# Editing an antibody Fv against a TldD/PmbA family protein

The target is a TldD/PmbA family protein from Hyphomicrobiales, possibly a single domain of it: MDADRIVALVTAAGIELTDRRRSAKGDGWSLSFSNGTTVEVGDDGSARIAGKGARAVATLLDLPAASRGT

The starting Fv, with heavy (HC) and light (LC) chains each numbered sequentially: VH: EVQLQQSGPGLVKPSQTLSLTCAISGDSSSSTVSKLNWIRQSPSRGLEWLGRTLSKSSLVNDYAVSVKSRITINPDTSKNQFSLQLNSVTPEDTAVYYCARKRIPLDSDDTISGLDVWGQGTMVTVSS VL: QAVVTQPASVSGSPGQSITISCTGTSSDVRYYNYISWYQQHPGKAPKLIIYEDSKRPSGISYRFSGSKSGNTASLTISGLQAEDEANYYCSSLGPGISFGGGTKVTVL

A model of the two together, with the target as the first chain:
């Protein structure tokens, strides 16, 4: 799953994208959403979902949620 | 209580389009999104996922590779329904067809990530 | 295109415990993340009994428990009863939903 697909799916559910940055290593994207969820998606299709609202976003994407980031 | 009620013809001729509708009742939450799925079941293939749409938009639909060239799933938010169209059917498409949903509350962690509500099933026979 | 496999049948006597396995067959680890289990009686739609490997929806008996280790998930039915006789399907998350072939549970 790539960043464009993740943005399309999450925004189609009414959750707004608030930030999109290339990752520090340059091997993926860091996505931030209005509900407090962050998604780290690699160019290899790997994804990690964290933050507030992560369960809803993970379910939209058919992916497991990461820990809540405490 | 949320219910899914299916409707559509049970007999379809080869080369025609199979069309089914699933009506959603008892779901009034405006802060909930649903993933709305079609699944079919036959003795030879078992349970087979066909595709899904979101309750609010068809822009991001996903379809099973095996039917992707022939399938369309559309939500109809004004009627609280969603549909299946499967073009160019053959006897291999004979099955019981189910709609099923996955509920996603956007304002809580109360998500059930499985298909928690299913329609009653529609037996569809493709025969001349 | 099944990515999970189940035994065709499992049987047990009333009051016993039985276990149904669901084993991943794909090298893509995205197919093993969350397993759900469904119960289906003849002529009825499937019913969700376990999601996210081990969670029960409201109204599902504690006699049903799920677990996962590595690429194998298990459904355990304890205190087996006549009404548990049904087909049981596992499913995995991934691109779409992948269902196992189903397991017929027979209560002897």
């Amino acid at each position: 799953m790539d960043a464009d697909r993740i943005v399309a799916l999450v925004t189609a559910a009414g959750i707004e994208l608030t930030d999109r940055r290339r990752s520090a290593k340059g091997d993926g994207w860091s996505l931030s959403f209005s509900n407090g969820t962050t998604v780290e998606v690699g160019d290899d299709g790997s994804a990690r979902i964290a933050g507030k609202g992560a369960r809803a976003v993970a379910t939209l994407l058919d992916l497991p949620a990461a820990s809540r980031g405490t | 209580e949320v219910q899914l009620q299916q409707s559509g013809p049970g007999l379809v001729k080869p080369s025609q389009t199979l069309s089914l509708t699933c009506a959603i009742s008892g779901d009034s939450s405006s802060s909930t999104v649903s993933k709305l799925n079609w699944i079919r079941q036959s003795p030879s293939r078992g349970l087979e996922w066909l595709g899904r749409t979101l309750s609010k938009s068809s822009l991001v639909n996903d379809y099973a590779v095996s039917v992707k060239s022939r399938i369309t799933i559309n939500p109809d938010t004004s009627k609280n329904q969603f549909s299946l169209q499967l073009n160019s059917v053959t006897p291999e498409d004979t099955a019981v067809y189910y709609c099923a949903r996955k509920r996603i509350p956007l304002d809580s962690d109360d998500t059930i990530s499985g298909l928690d509500v299913w329609g009653q099933g529609t037996m569809v026979t493709v025969s001349s | 295109q099944a990515v999970v496999t189940q035994p065709a049948s499992v049987s047990g006597s009333p009051g016993q415990s039985i276990t149904i396995s669901c084993t991943g067959t794909s090298s893509d680890v995205r197919y093993y993340n969350y397993i759900s289990w469904y119960q289906q009686h003849p002529g009825k739609a499937p019913k969700l009994i376990i999601y996210e490997d081990s969670k029960r929806p409201s109204g599902i008996s504690y006699r049903f428990s799920g677990s996962k280790s590595g690429n194998t998930a298990s459904l355990t039915i304890s205190g087996l009863q006549a009404e548990d006789e049904a087909n049981y399907y596992c499913s995995s998350l991934g691109p779409g939903i992948s269902f196992g072939g189903g397991t017929k549970v027979t209560v002897l």

All structures and outcomes here are computed, not measured, so real binding may differ.

## LC Arg30→Met / Leu93→Tyr

In CDR-L1, LC Arg30 has no steady target contact, while LC Leu93 in CDR-L3 rests against target Asp62. Replacing both is expected to hurt. Met30 also makes no lasting contact, and Tyr93 only grazes Asp62. Lost packing may contribute, but neither edit is tested alone.

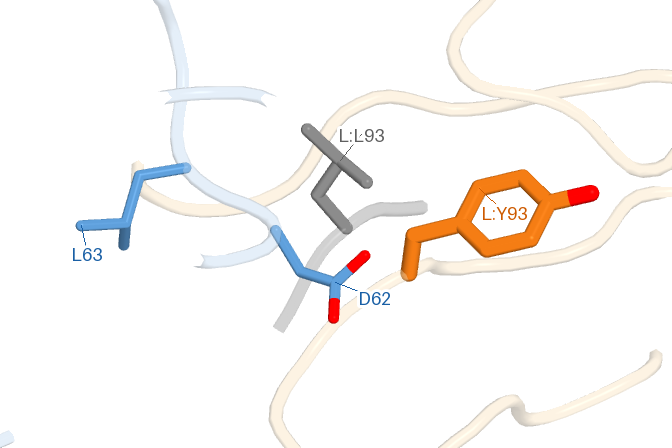
LC Leu93→Tyr near target Asp62 and Leu63, with the old side chain gray, the new one orange and target residues blue. These views use one predicted model apiece and draw its polar contacts as dashes; the description keeps to bonds found in a majority of the models.

## LC Glu52→Trp

LC Glu52, in CDR-L2, forms a salt bridge with target Arg55. The tryptophan mutant ranks lower. Its ring lies against Arg55, but HC Thr111 loses its hold on target Arg55 and Thr59. Packing seems a poor substitute for the charge pair.

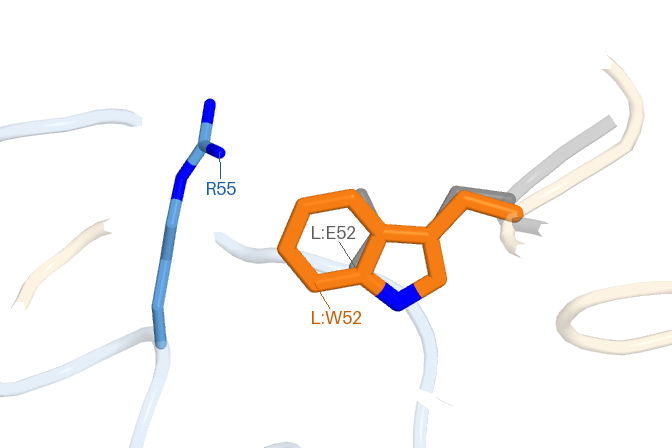
LC Glu52→Trp beside target Arg55.

## HC Ser113→Asp

HC Ser113, in CDR-H3, only brushes target Thr59. With aspartate, predicted binding is much stronger, and this becomes the best design so far. Asp113 packs against Thr59 and forms a salt bridge with target Arg68, while LC Tyr34 shifts from target Pro64 to Ala65 and Arg68. The new charge pair probably helps outweigh repulsion from nearby target Asp62.

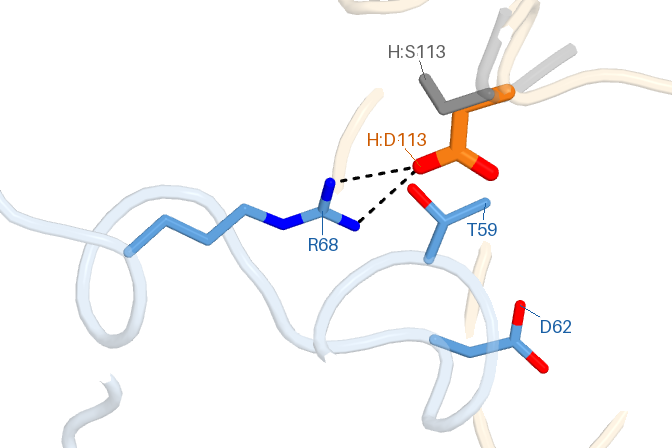
HC Ser113→Asp with target Thr59, Asp62 and Arg68.

## HC Ile104→Pro / LC Tyr34→Val

HC Ile104, in CDR-H3, sits against target Ala56, Thr59 and Leu60, and LC Tyr34, in CDR-L1, against target Ala65 and Arg68. This mutant ranks far lower and has no reliable pose. Proline may distort the loop and valine shortens the reach, but their effects cannot be separated.

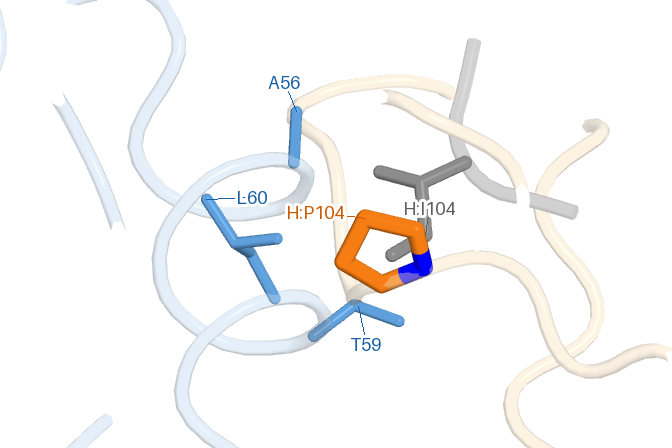
HC Ile104→Pro laid onto the earlier design's pose, with target Ala56, Thr59 and Leu60.

## HC Asn61→Pro / LC Tyr34→Gln

HC Asn61, in CDR-H2, grazes target Arg5, and LC Tyr34 lies against target Ala65 and Arg68. Predicted binding is about the same, and the edits are not kept. The Pro61 backbone hydrogen-bonds to Arg5, while Gln34 meets target Pro64 and bonds to the Ala65 backbone. These gains may offset the loss of the salt bridge between HC Asp113 and Arg68.

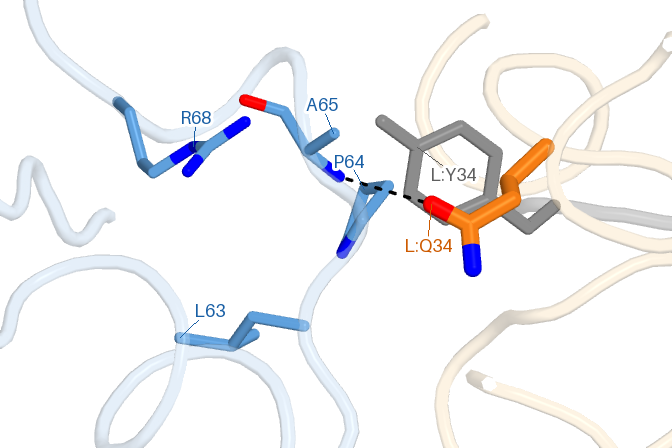
LC Tyr34→Gln with target Pro64, Ala65 and Arg68.

## HC Ile104→His / LC Tyr34→Trp

HC Ile104 covers target Ala56, Thr59 and Leu60, and LC Tyr34 contacts target Ala65 and Arg68. These edits are expected to hurt greatly, and no dependable pose emerges. Polar histidine may suit that largely nonpolar patch poorly, though tryptophan's bulk could also be responsible.

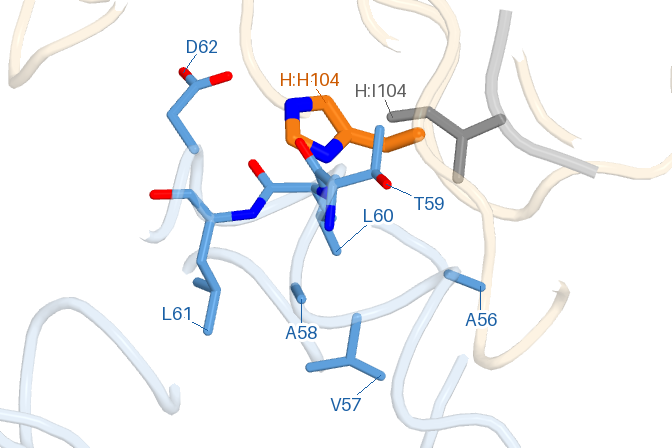
HC Ile104→His laid onto the earlier design's pose, with target residues Ala56 through Asp62.

## HC Asn61→Asp

HC Asn61 makes only glancing contact with target Arg5. With aspartate, predicted binding is weaker. Despite its opposite charge, Asp61 forms no salt bridge with Arg5 and remains just as peripheral. The contacts do not explain the drop.

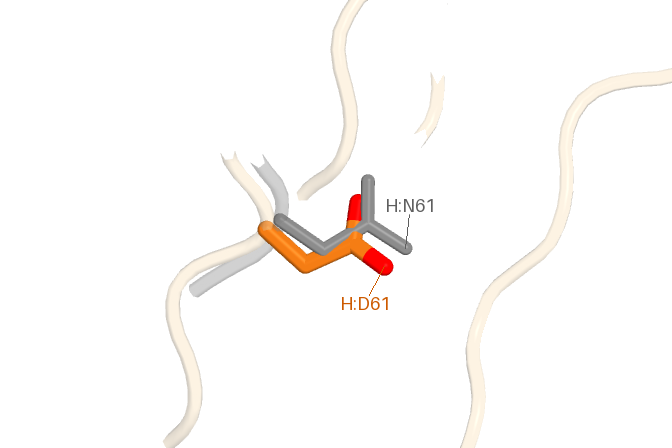
HC Asn61→Asp, with no target residue close enough to draw.

## HC Asp113→Val

HC Asp113 touches target Thr59 and pairs with target Arg68, close to target Asp62. Valine ranks lower. It keeps the Thr59 contact and removes the repulsion, but the salt bridge goes, as does LC Tyr34's packing on Arg68. This suggests the carboxylate is worth its cost.

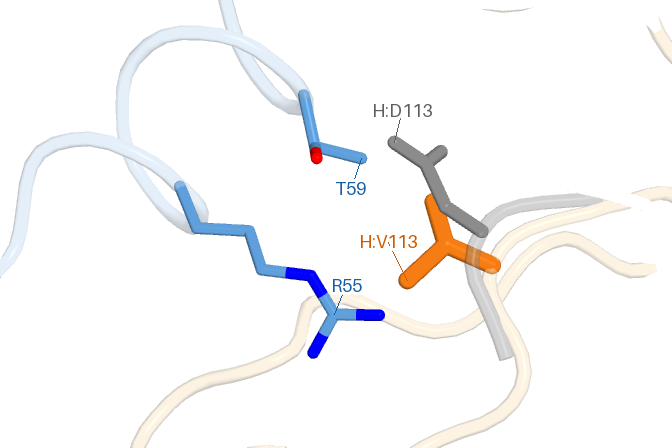
HC Asp113→Val with target Arg55 and Thr59, the old binder laid onto the new pose.

## HC Val33→His / Lys102→Thr

HC Val33, in CDR-H1, contacts target Ala13. HC Lys102, in CDR-H3, packs against target Thr59, bonds to its backbone and pairs with target Asp62. Predicted binding is far weaker, with no trustworthy pose. Short, neutral threonine cannot replace that salt bridge, though histidine may share the blame.

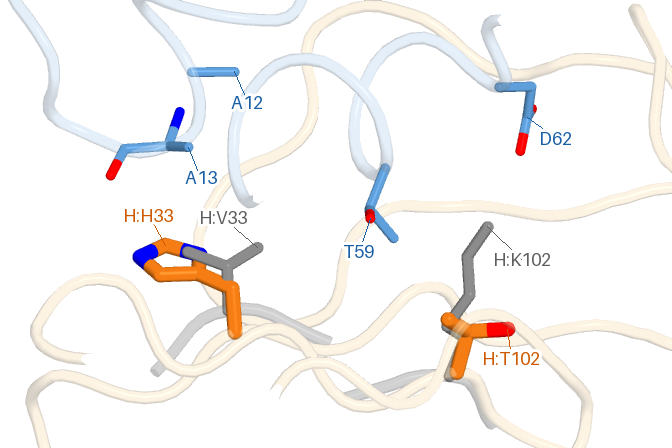
HC Val33→His / Lys102→Thr with target Ala12, Ala13, Thr59 and Asp62.

## LC Tyr34→Ile

This time LC Tyr34, which rests on target Ala65 and Arg68, changes alone. Isoleucine is expected to hurt. It packs against target Pro64 instead, and HC Lys102 loses its hydrogen bond to target Thr59. Isoleucine may lack both tyrosine's reach and the hydrogen bonding that glutamine offered.

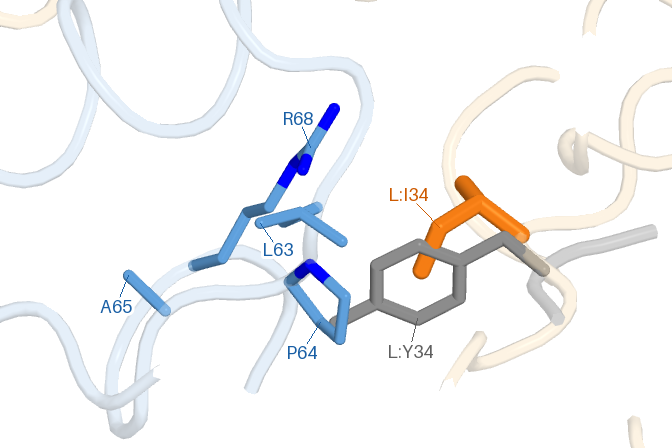
LC Tyr34→Ile with target Pro64, Ala65 and Arg68.

## HC Leu54→Phe / Thr111→Gln

HC Leu54, in CDR-H2, touches target Ala12. HC Thr111, in CDR-H3, packs against target Thr59 and bonds through its backbone to target Arg55. The mutant ranks higher and is now the best design so far, retaining Asp113.

Phe54 spreads across target Leu9, Ala12, Ala13 and Leu60, while HC Val33 leaves Ala13. Gln111 keeps the backbone bond and lies along target Arg55, Ala56 and Thr59. Both larger side chains plausibly cover the helices better, but neither can be credited alone.

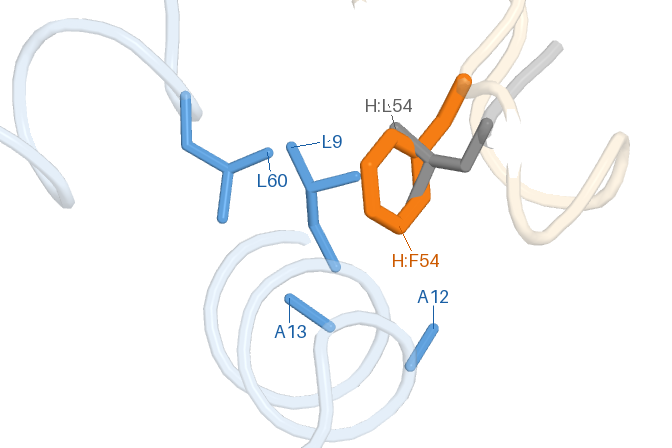
HC Leu54→Phe with target Leu9, Ala12, Ala13 and Leu60.

## LC Asn33→Glu

LC Asn33, in CDR-L1, now only skims target Pro64. Glutamate leaves predicted binding essentially unchanged and is not kept. It merely brushes target Ala65, so its charge apparently finds no partner.

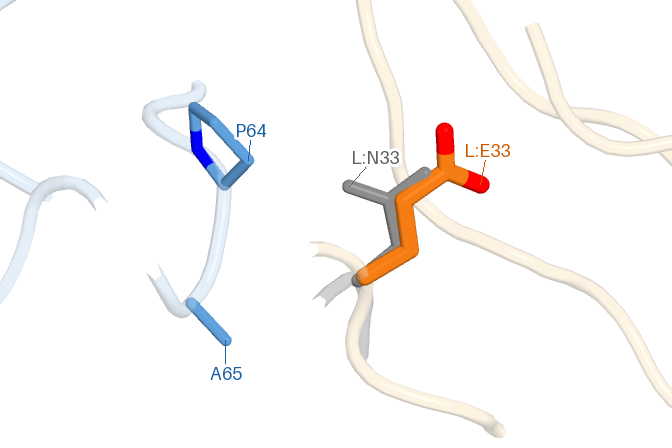
LC Asn33→Glu near target Pro64 and Ala65.

## HC Arg52→Ala / LC Tyr34→Arg

HC Arg52, in CDR-H2, packs and forms a salt bridge with target Asp62, while LC Tyr34 contacts target Ala65 and Arg68. The mutant ranks much lower. Ala52 makes no steady contact, Arg34 moves to target Pro64, and HC Asp113 parts from Arg68. Losing salt bridges probably matters, although either edit could drive the decline.

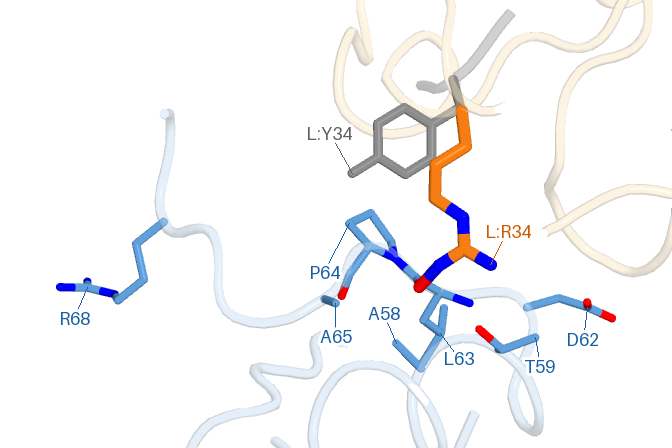
LC Tyr34→Arg among target residues including Asp62, Pro64, Ala65 and Arg68.

## HC Val33→Lys / Lys35→Tyr

In CDR-H1, HC Val33 now grazes target Leu60, while HC Lys35 bonds to the Leu60 backbone and pairs with target Asp62. The edits are expected to hurt considerably. Lys33 barely reaches target Ala13. Tyr35 keeps the hydrogen bond and packs against target Leu9 and Leu60, but loses the salt bridge, a likely cost that is not isolated here.

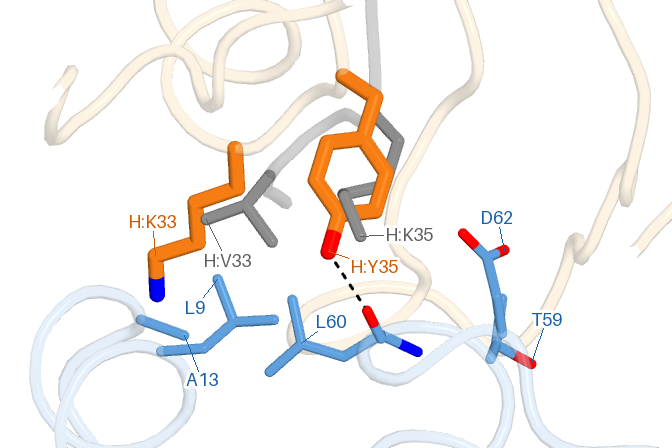
HC Val33→Lys / Lys35→Tyr with target Leu9, Ala13, Leu60 and Asp62.

## HC Arg52→Glu / Phe54→Tyr

HC Arg52 pairs with target Asp62, and HC Phe54 covers target Leu9, Ala12, Ala13 and Leu60. Predicted binding is much weaker, and the model finds no convincing pose. Glutamate would repel Asp62, and tyrosine would bring a hydroxyl to a nonpolar patch. Either or both may be at fault.

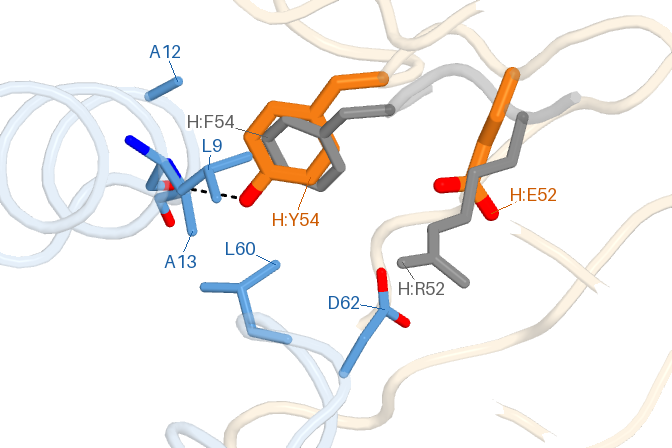
HC Arg52→Glu / Phe54→Tyr with target Leu9, Ala12, Ala13, Leu60 and Asp62.

## HC Lys102→Leu

HC Lys102 engages target Thr59 and forms a salt bridge with target Asp62. Leucine ranks far lower. It only grazes Thr59, losing both the hydrogen bond and the charge pair, and HC Arg52 stops packing against Asp62. This lone edit points to a need for lysine's long, charged side chain, consistent with the threonine mutant.

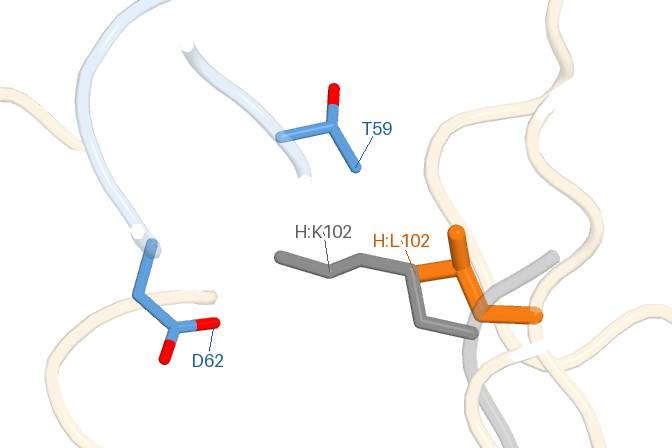
HC Lys102→Leu with target Thr59 and Asp62.

## The final design

The best design overall carries HC Leu54→Phe / Thr111→Gln / Ser113→Asp. It ranks far higher than the start and has a confidently predicted interface.

Its sequence: VH: EVQLQQSGPGLVKPSQTLSLTCAISGDSSSSTVSKLNWIRQSPSRGLEWLGRTFSKSSLVNDYAVSVKSRITINPDTSKNQFSLQLNSVTPEDTAVYYCARKRIPLDSDDQIDGLDVWGQGTMVTVSS VL: QAVVTQPASVSGSPGQSITISCTGTSSDVRYYNYISWYQQHPGKAPKLIIYEDSKRPSGISYRFSGSKSGNTASLTISGLQAEDEANYYCSSLGPGISFGGGTKVTVL

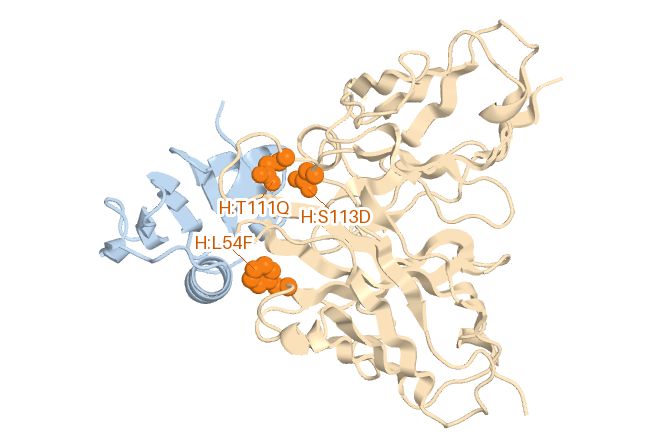
The final complex, with the target pale blue, the binder pale orange and side chains that differ from the start as orange spheres.

## What this target wants

The predictions favor positive side chains around target Asp62, supplied by HC Lys35, Arg52 and Lys102, with the clearest evidence for Lys102. They also favor acidic partners for the target's arginines: LC Glu52 for Arg55 and HC Asp113 for Arg68.

On the target's helices, the preferred design places an aromatic HC Phe54 over Leu9, Ala12, Ala13 and Leu60, a nonpolar HC Ile104 against Ala56, Thr59 and Leu60, and a long HC Gln111 alongside Arg55, though none was tested alone. At LC 34, tyrosine is favored over isoleucine beside target Ala65 and Arg68.

The predictions discourage trading salt bridges for packing, stripping positive charge from around target Asp62, and adding acids at positions with only glancing contact where they find no partner, as at HC 61 and LC 33.